# A minibinder against an actinomycete citrate/2-methylcitrate synthase

The target was citrate/2-methylcitrate synthase from Actinomycetes.

Target sequence: MTPRAPEPALLSALQAALVLLADHELAASTLAARVAASAKADPYAVVLTALGVLGGPLHGGASYGAERLLAEVAEPSHASRVITERVRRGERIPGFGHSVYKNGDSRATVLFEILTHAAPGHPALDVAQAVRKELRRRRLPDPNIDFALATLTSLSGMVPGAGEAIFAVARTAGWLAHAMEEYAKGTLLRPRASYIGPPHADGRHRMFTRRSPGGA

Starting binder sequence: QTSRRKFIAVVIRRAIRLLAEIKKKKNDGDDDDDDDVDEFVKKLAEELWYGLQYFSSDFDEDEDEDED

Predicted starting complex, target first:
């Protein structure tokens, strides 16, 4: 089997996915990456530190579940049956819903718009849209970035689990981009440890993060 | 699963190398940071595109749906 040459519009969609997945400036793992970089940790140590905060190096199982859902549907006309069976079994539909984006995942919206223009009429896109329409009809949650990612990897003919790989790489790329910014500053980013309460009986000083006086 | 982790590690190493190359170029005072980031993302996407096609032969063992 020979690899498919990149279709320019789908390659651009993959680029957009990497950017959308890397955008997490408020995430704790991003702060950890910046702290490590400010201490002059090499890029591998920066990634290791951020992965430790994230809670695991390959945390993206929902994209794989969404890939399997799309494959099970296979054709737009099967979406109603497949979704009905899963809902009847009490299953959550992978790739839909998000605890943070209560009004919908804007990253998923952006990526789907790009995919719609990149591959109009493509059978894999038609399957994804049929699934989206069926969940909307049922008043179930909106698609998240994992579903959009599964749609991209299906359109691209990628191997199972490709969405998880793209997710992991995008997170790493985001952490490294933040590290590059921090390296340029050349200043150690650390919480200002200041005494703000009475001494503890055991002599430990309380350490907590707060806004630095010199916040540059 | 193991093949996916090995692939991800390879791509991460290449991403770090590409970022180091961009940082080196940027230290020469170029203010077009968005163009350098776009080029990094483009190269990374190309590596992912080809890499995620090639691993199909590594993933066609009898592990079609993990034994869980």

All structures and binding outcomes described here were computed rather than measured.

## The second helix and the loop beyond it

With F59M, the predicted association of the binder with the target seemed to hold. F59, in the loop after the binder's second helix, had rested against target V159, whereas methionine found no lasting partner. That loop contact was apparently dispensable, and the starting design remained the current lead.

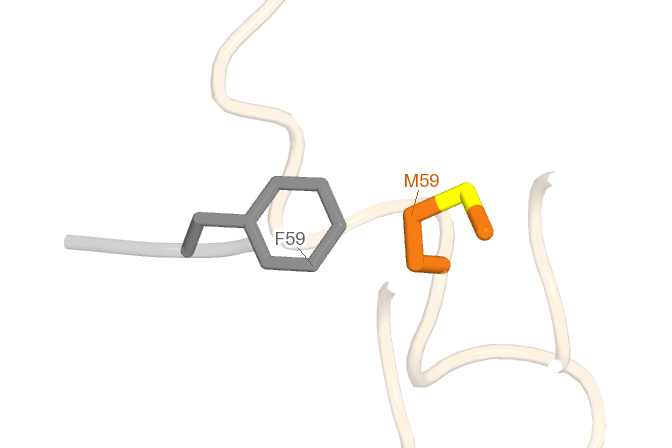
F59M, with the old binder laid onto the new pose, the old side chain gray and the new one orange; target residues, blue in other close-ups, are too distant to be drawn. Each close-up shows one of several predicted models, with close polar atoms joined by dashes; only those that persist from model to model count as bonds in the text.

Introduced into the binder's second helix, L44H was a setback for predicted binding. Leucine had packed against target V169, and with histidine the binder could not be placed reliably. A polar ring probably made a poor partner for the valine's hydrocarbon side chain, and the mutation was dropped.

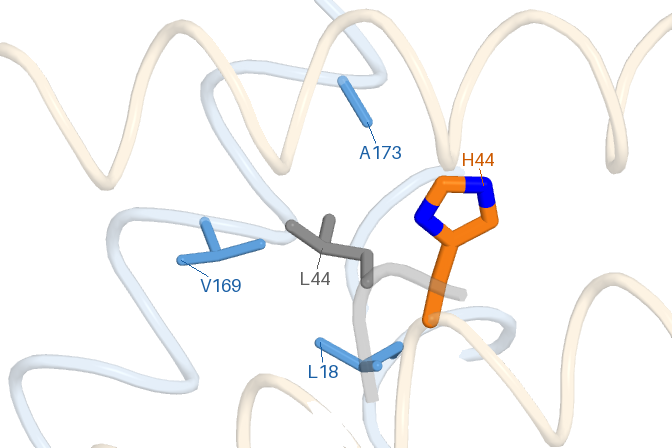
L44H, with target L18, V169 and A173.

The next design paired K42I with S56E, which tended to leave modelled binding alone. Binder position 42, on the second helix, only grazed target Q15 as either lysine or isoleucine. In the loop, S56 had brushed target V159, and glutamate made no persistent contact. Neither position had much to lose, and the current lead stood.

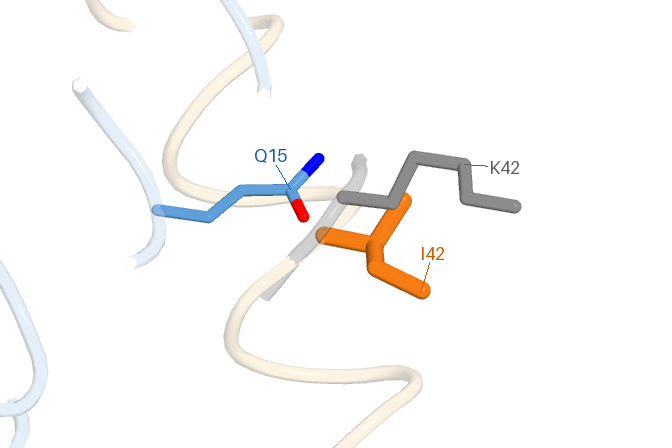
K42I, with target Q15.

In silico, A45Q with E46M lowered affinity for the target. On the binder's second helix, A45 had sat against target L14 and Q15, and E46 against target L11. The mutant gave no trustworthy pose and was set aside. Glutamine may have been too large for a space that suited a methyl group, although the two mutations could not be judged separately.

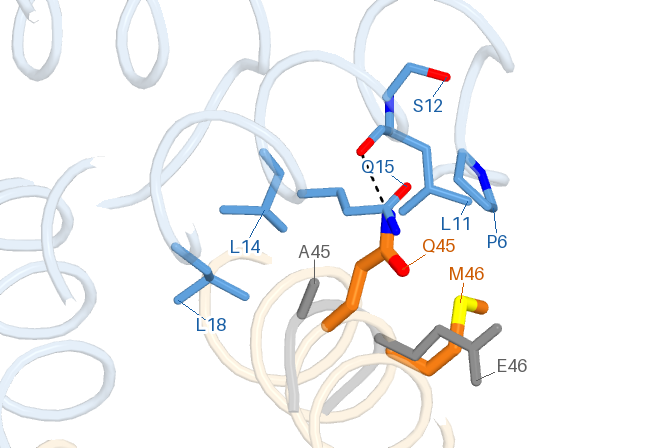
A45Q and E46M, with target residues including L11, L14 and Q15.

## The contact faces of both helices

The computed effect of R4L and I16T, both on the binder's first helix, was neutral. Arginine had packed against target G161, while leucine only skimmed target A165. Threonine, branched like isoleucine, kept the contacts with target P43 and Y44, and binder I22 picked up target M180. Small gains and losses may have cancelled, and neither mutation was kept.

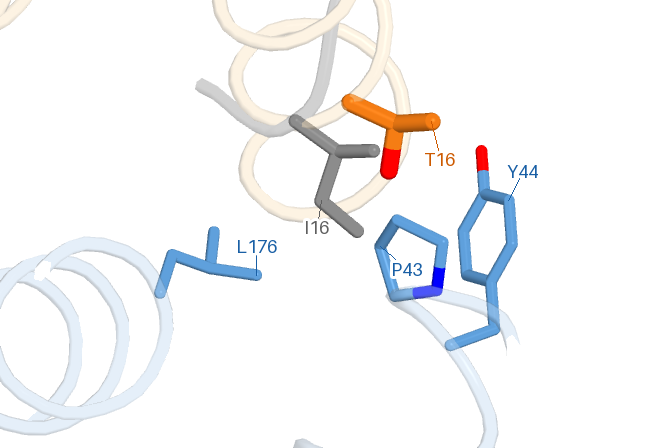
I16T, with target P43, Y44 and L176.

With L44K and Y50F on the second helix, the modelled association seemed to deteriorate. Binder L44 had lain against target V169 and binder Y50 against target P3 and P6, but the new complex was too uncertain to read. Burying a lysine's charge is costly, and the earlier histidine result also suggested that position 44 needed a nonpolar residue. Losing the tyrosine hydroxyl could have contributed too. The current lead was unchanged.

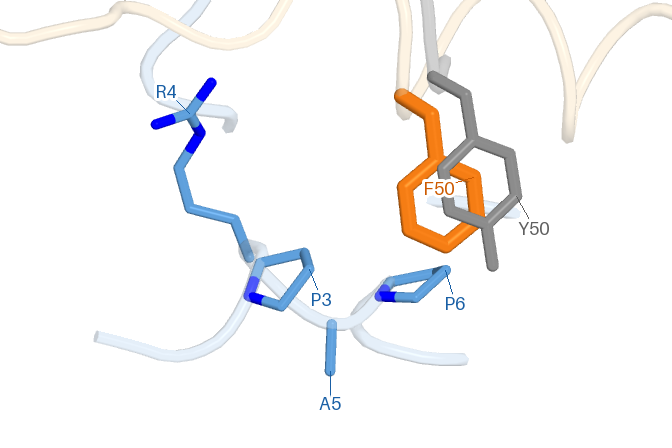
Y50F, with target P3, R4, A5 and P6.

Introduced together, K23Q and V41F were an improvement for predicted binding. On the first helix, glutamine kept the lysine's contact with target Y183. On the second, valine had met target Q15, L18 and V19; phenylalanine gave up Q15, kept L18 and V19, and reached A22 and A173. Elsewhere, binder I22 gained target M180, and binder Y54 lost target P3.

The larger ring thus spanned nonpolar residues from separate target helices. That seemed the likelier source of the gain, though neither mutation was tried alone. This design became the current lead.

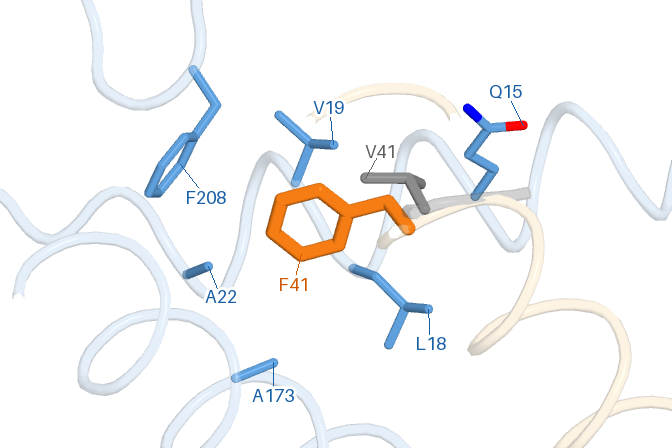
V41F, with target residues including L18, V19, A22 and A173.

Next came I8T with W49F, which tended to improve binding in the model. On the first helix, threonine lay against target A165 just as isoleucine had. On the second, tryptophan had hydrogen-bonded to the backbone of target R4 and packed against target A5, P6, L10, L11, L14 and S156. Phenylalanine kept the leucines and S156 and added target E7, but lost the hydrogen bond, A5 and P6. Binder Y50 also let go of target P6.

The smaller ring may have fitted the leucine patch better, with contacts near the target's N terminus counting for little, but the threonine's share was unknown. Both mutations were carried forward.

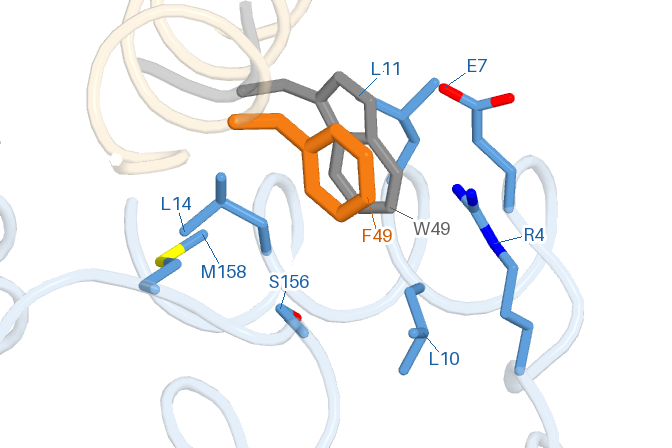
W49F, with target residues including E7, L10, L11, L14 and S156.

In silico, I12M reduced affinity relative to this new lead. Isoleucine, on the binder's first helix, had touched target T172, and methionine touched both T172 and V169, so the contacts alone did not explain the loss. Perhaps the flexible chain cost more to hold in place than the compact, branched one. Isoleucine stayed.

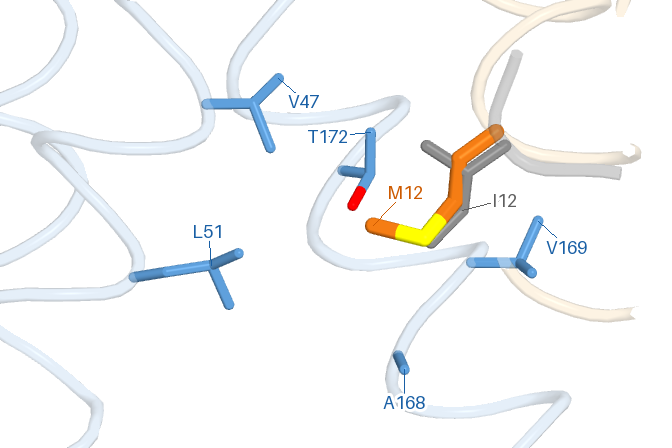
I12M, with target V47, L51, A168, V169 and T172.

The predicted effect of R5M and V11A on binding was detrimental. Both lay on the first helix, where position 5 had no stable target partner before or after. Valine had packed against target V169, which alanine hardly reached, and binder I16 lost a contact with target L176. Looser packing at position 11 was the more plausible cause, though it was not isolated, and the pair was discarded.

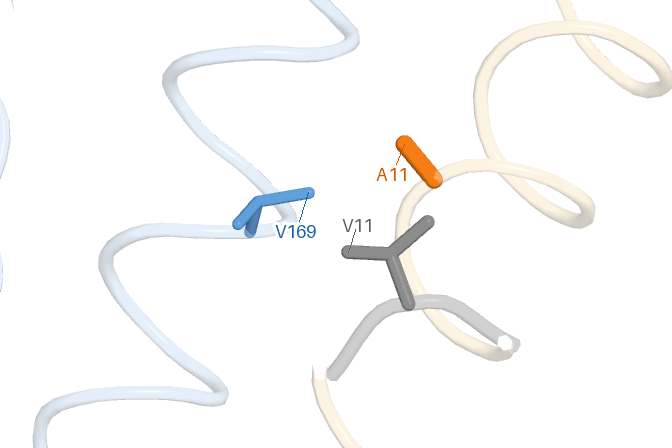
V11A, with target V169 and the old binder laid onto the new pose.

With K42E, the computed association seemed to hold. Glutamate, like lysine, made only glancing contact with target Q15 from the second helix. Tolerance of a charge reversal, and of isoleucine earlier, suggested that this binder position lay at the rim of the interface. The current lead kept its lysine.

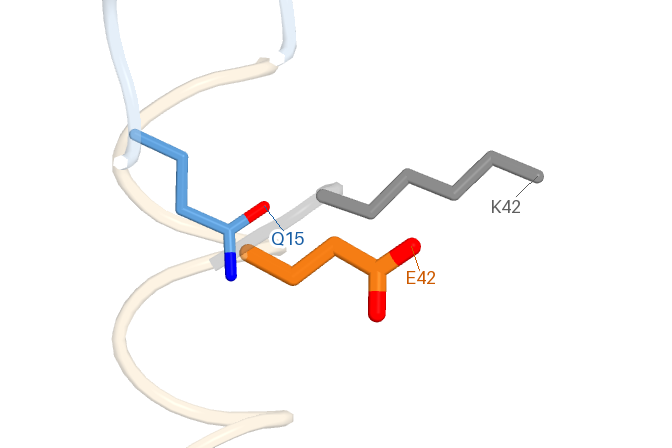
K42E, with target Q15.

Introduced into the current lead, F41S was a large setback for predicted binding. The ring had reached from the second helix to target L18, V19, A22 and A173, and with serine no dependable pose emerged. A small polar side chain presumably left that hydrophobic hollow unfilled. This single mutation showed how much position 41 mattered in the model, and phenylalanine was retained.

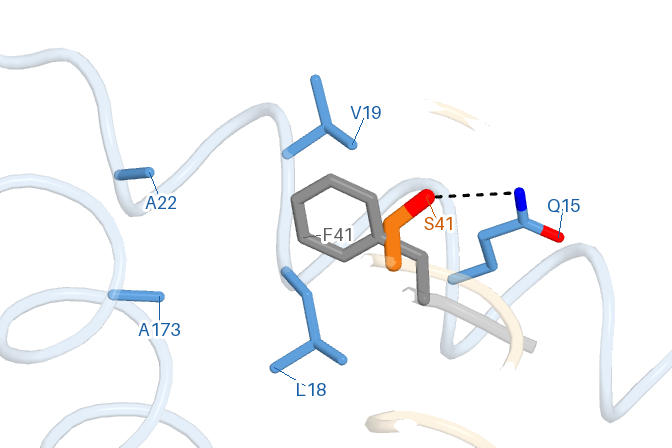
F41S, with target Q15, L18, V19, A22 and A173.

Then came I12S, which worsened modelled binding sharply and was not kept. Isoleucine had rested on target T172, whereas the serine design could not be positioned with confidence. Taken with the methionine result, this suggested that the first helix needed nonpolar bulk here, and that its shape mattered as well.

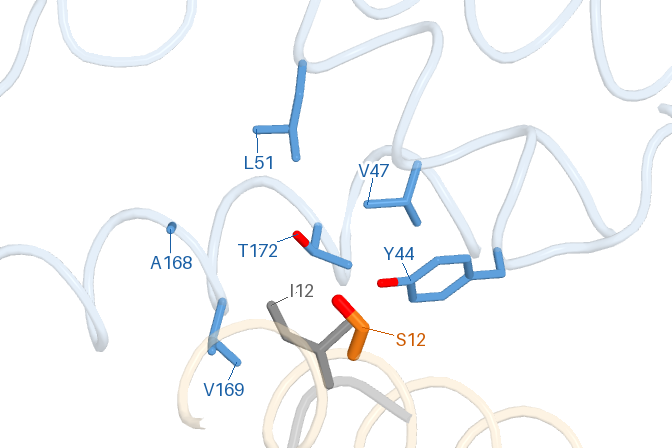
I12S, with target residues including V47, L51, V169 and T172.

In silico, L19F raised affinity for the target. Leucine, on the binder's first helix, had contacted target L176. Phenylalanine kept that contact and extended along the same target helix to A177 and M180. As the only mutation it could take the credit, probably because the broad ring covered more of this nonpolar surface. The design became the current lead.

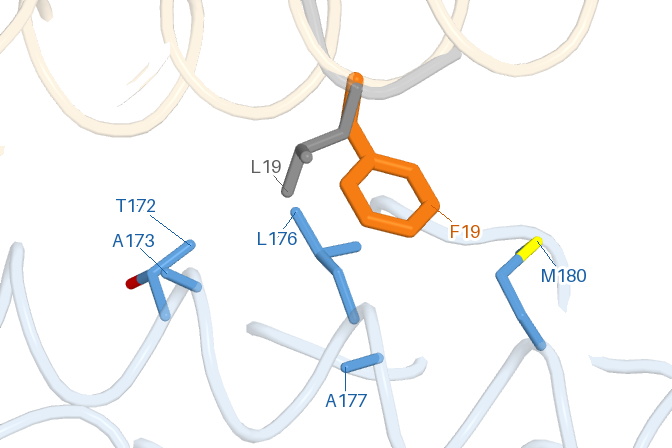
L19F, with target T172, A173, L176, A177 and M180.

## The middle and ends of the second helix

The computed effect of A45W and Q53M on binding was strongly detrimental. Binder A45 had fitted against target L14 and Q15, and binder Q53, at the end of the helix, had hydrogen-bonded to the backbone of target S156. No reliable pose was found for the mutant. Tryptophan probably crowded the alanine's site, and methionine's side chain could not replace an amide's hydrogen bonding, so either could have done the damage. Both were dropped.

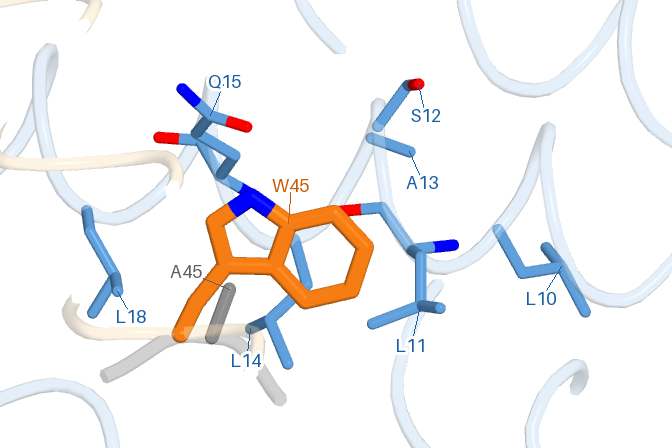
A45W, with the variant laid onto the earlier design's pose and target residues including L11, L14, Q15 and L18.

With R4A and A45K, the predicted association seemed to deteriorate severely. In the current lead, binder R4 reached from the first helix to hydrogen-bond with the backbone of target P160 and G161 and form a salt bridge with target E164. Alanine's side chain could do neither, while lysine brought length and charge to the spot beside target L14 and Q15. The mutant's placement was uncertain, and it was rejected. Every design that enlarged A45 had fared worse, but always alongside another mutation.

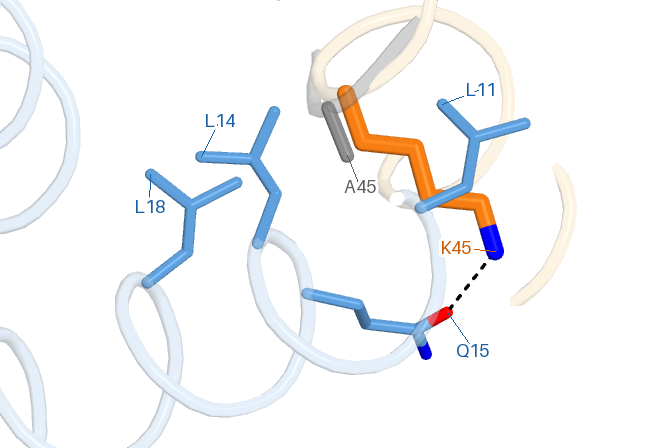
A45K, with target L11, L14, Q15 and L18.

Introduced where the second helix met the loop, Q53P and F55L were a major setback for modelled binding. The glutamine's hydrogen bond to target S156 gave way to a backbone-to-backbone bond between proline and target V159. Leucine also settled against V159, where binder F55 had made no lasting contact. These new contacts did not compensate, possibly because proline, lacking a backbone NH, also distorted the end of the helix. The current lead stood.

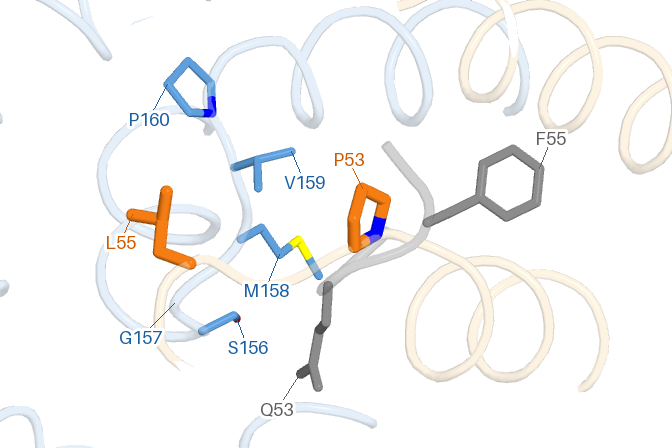
Q53P and F55L, with target S156, G157, M158, V159 and P160.

Another design carried D35E, which tended to leave predicted binding alone. Neither acid engaged the target steadily from this early part of the second helix, so lengthening the side chain while keeping its charge presumably changed little. The mutation was not adopted.

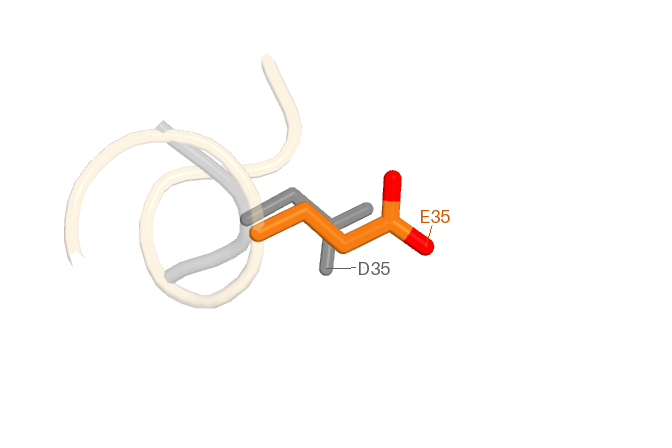
D35E, with no target residue near enough to be drawn.

## The whole interface

The best design carried I8T, L19F, K23Q, V41F and W49F. It was predicted to bind far better than the starting design, and its interface was modelled with confidence.

Final binder sequence: QTSRRKFTAVVIRRAIRLFAEIQKKKNDGDDDDDDDVDEFFKKLAEELFYGLQYFSSDFDEDEDEDED

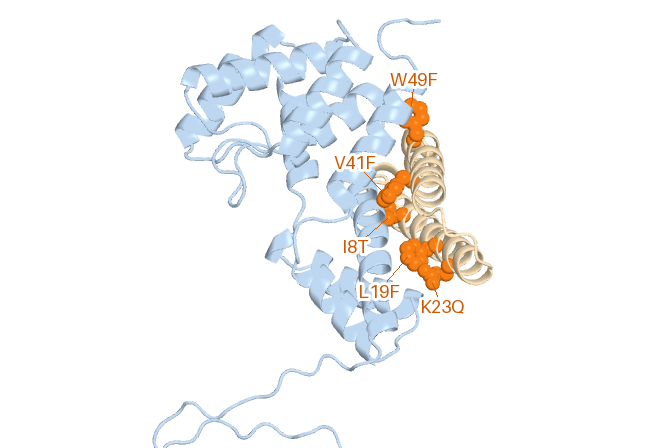
The final complex, with the target pale blue, the binder pale orange and the side chains that differ from the start as orange spheres.

The predictions favored two binder helices presenting a largely hydrophobic face. On the second, they favored phenylalanine at 41 against target L18, V19, A22 and A173, and leucine at 44 against target V169. Phenylalanine at 49 suited target L10, L11 and L14, although its benefit was seen only together with threonine at 8. Binder L48 and L52 packed around target I166, with L52 also making a backbone hydrogen bond to target V159, but neither was varied. On the first helix, the preference was for phenylalanine at 19 against target L176, A177 and M180, isoleucine at 12, which met target L51 in the final model, and probably valine at 11 against target V169.

Less certainly, since the evidence came from paired mutations, the predictions favored keeping binder A45 small and preserving the hydrogen bond from binder Q53 to target S156. Binder R4 formed a salt bridge with target E164 in the final model, though an early design had replaced it without a net cost. Binder positions 35, 42, 56 and 59 tolerated the changes tried.

The predictions argued against polar or charged residues at binder position 44, serine at 12 or 41, and methionine at 12, and probably also against alanine at 11, bulk at 45 and proline at 53.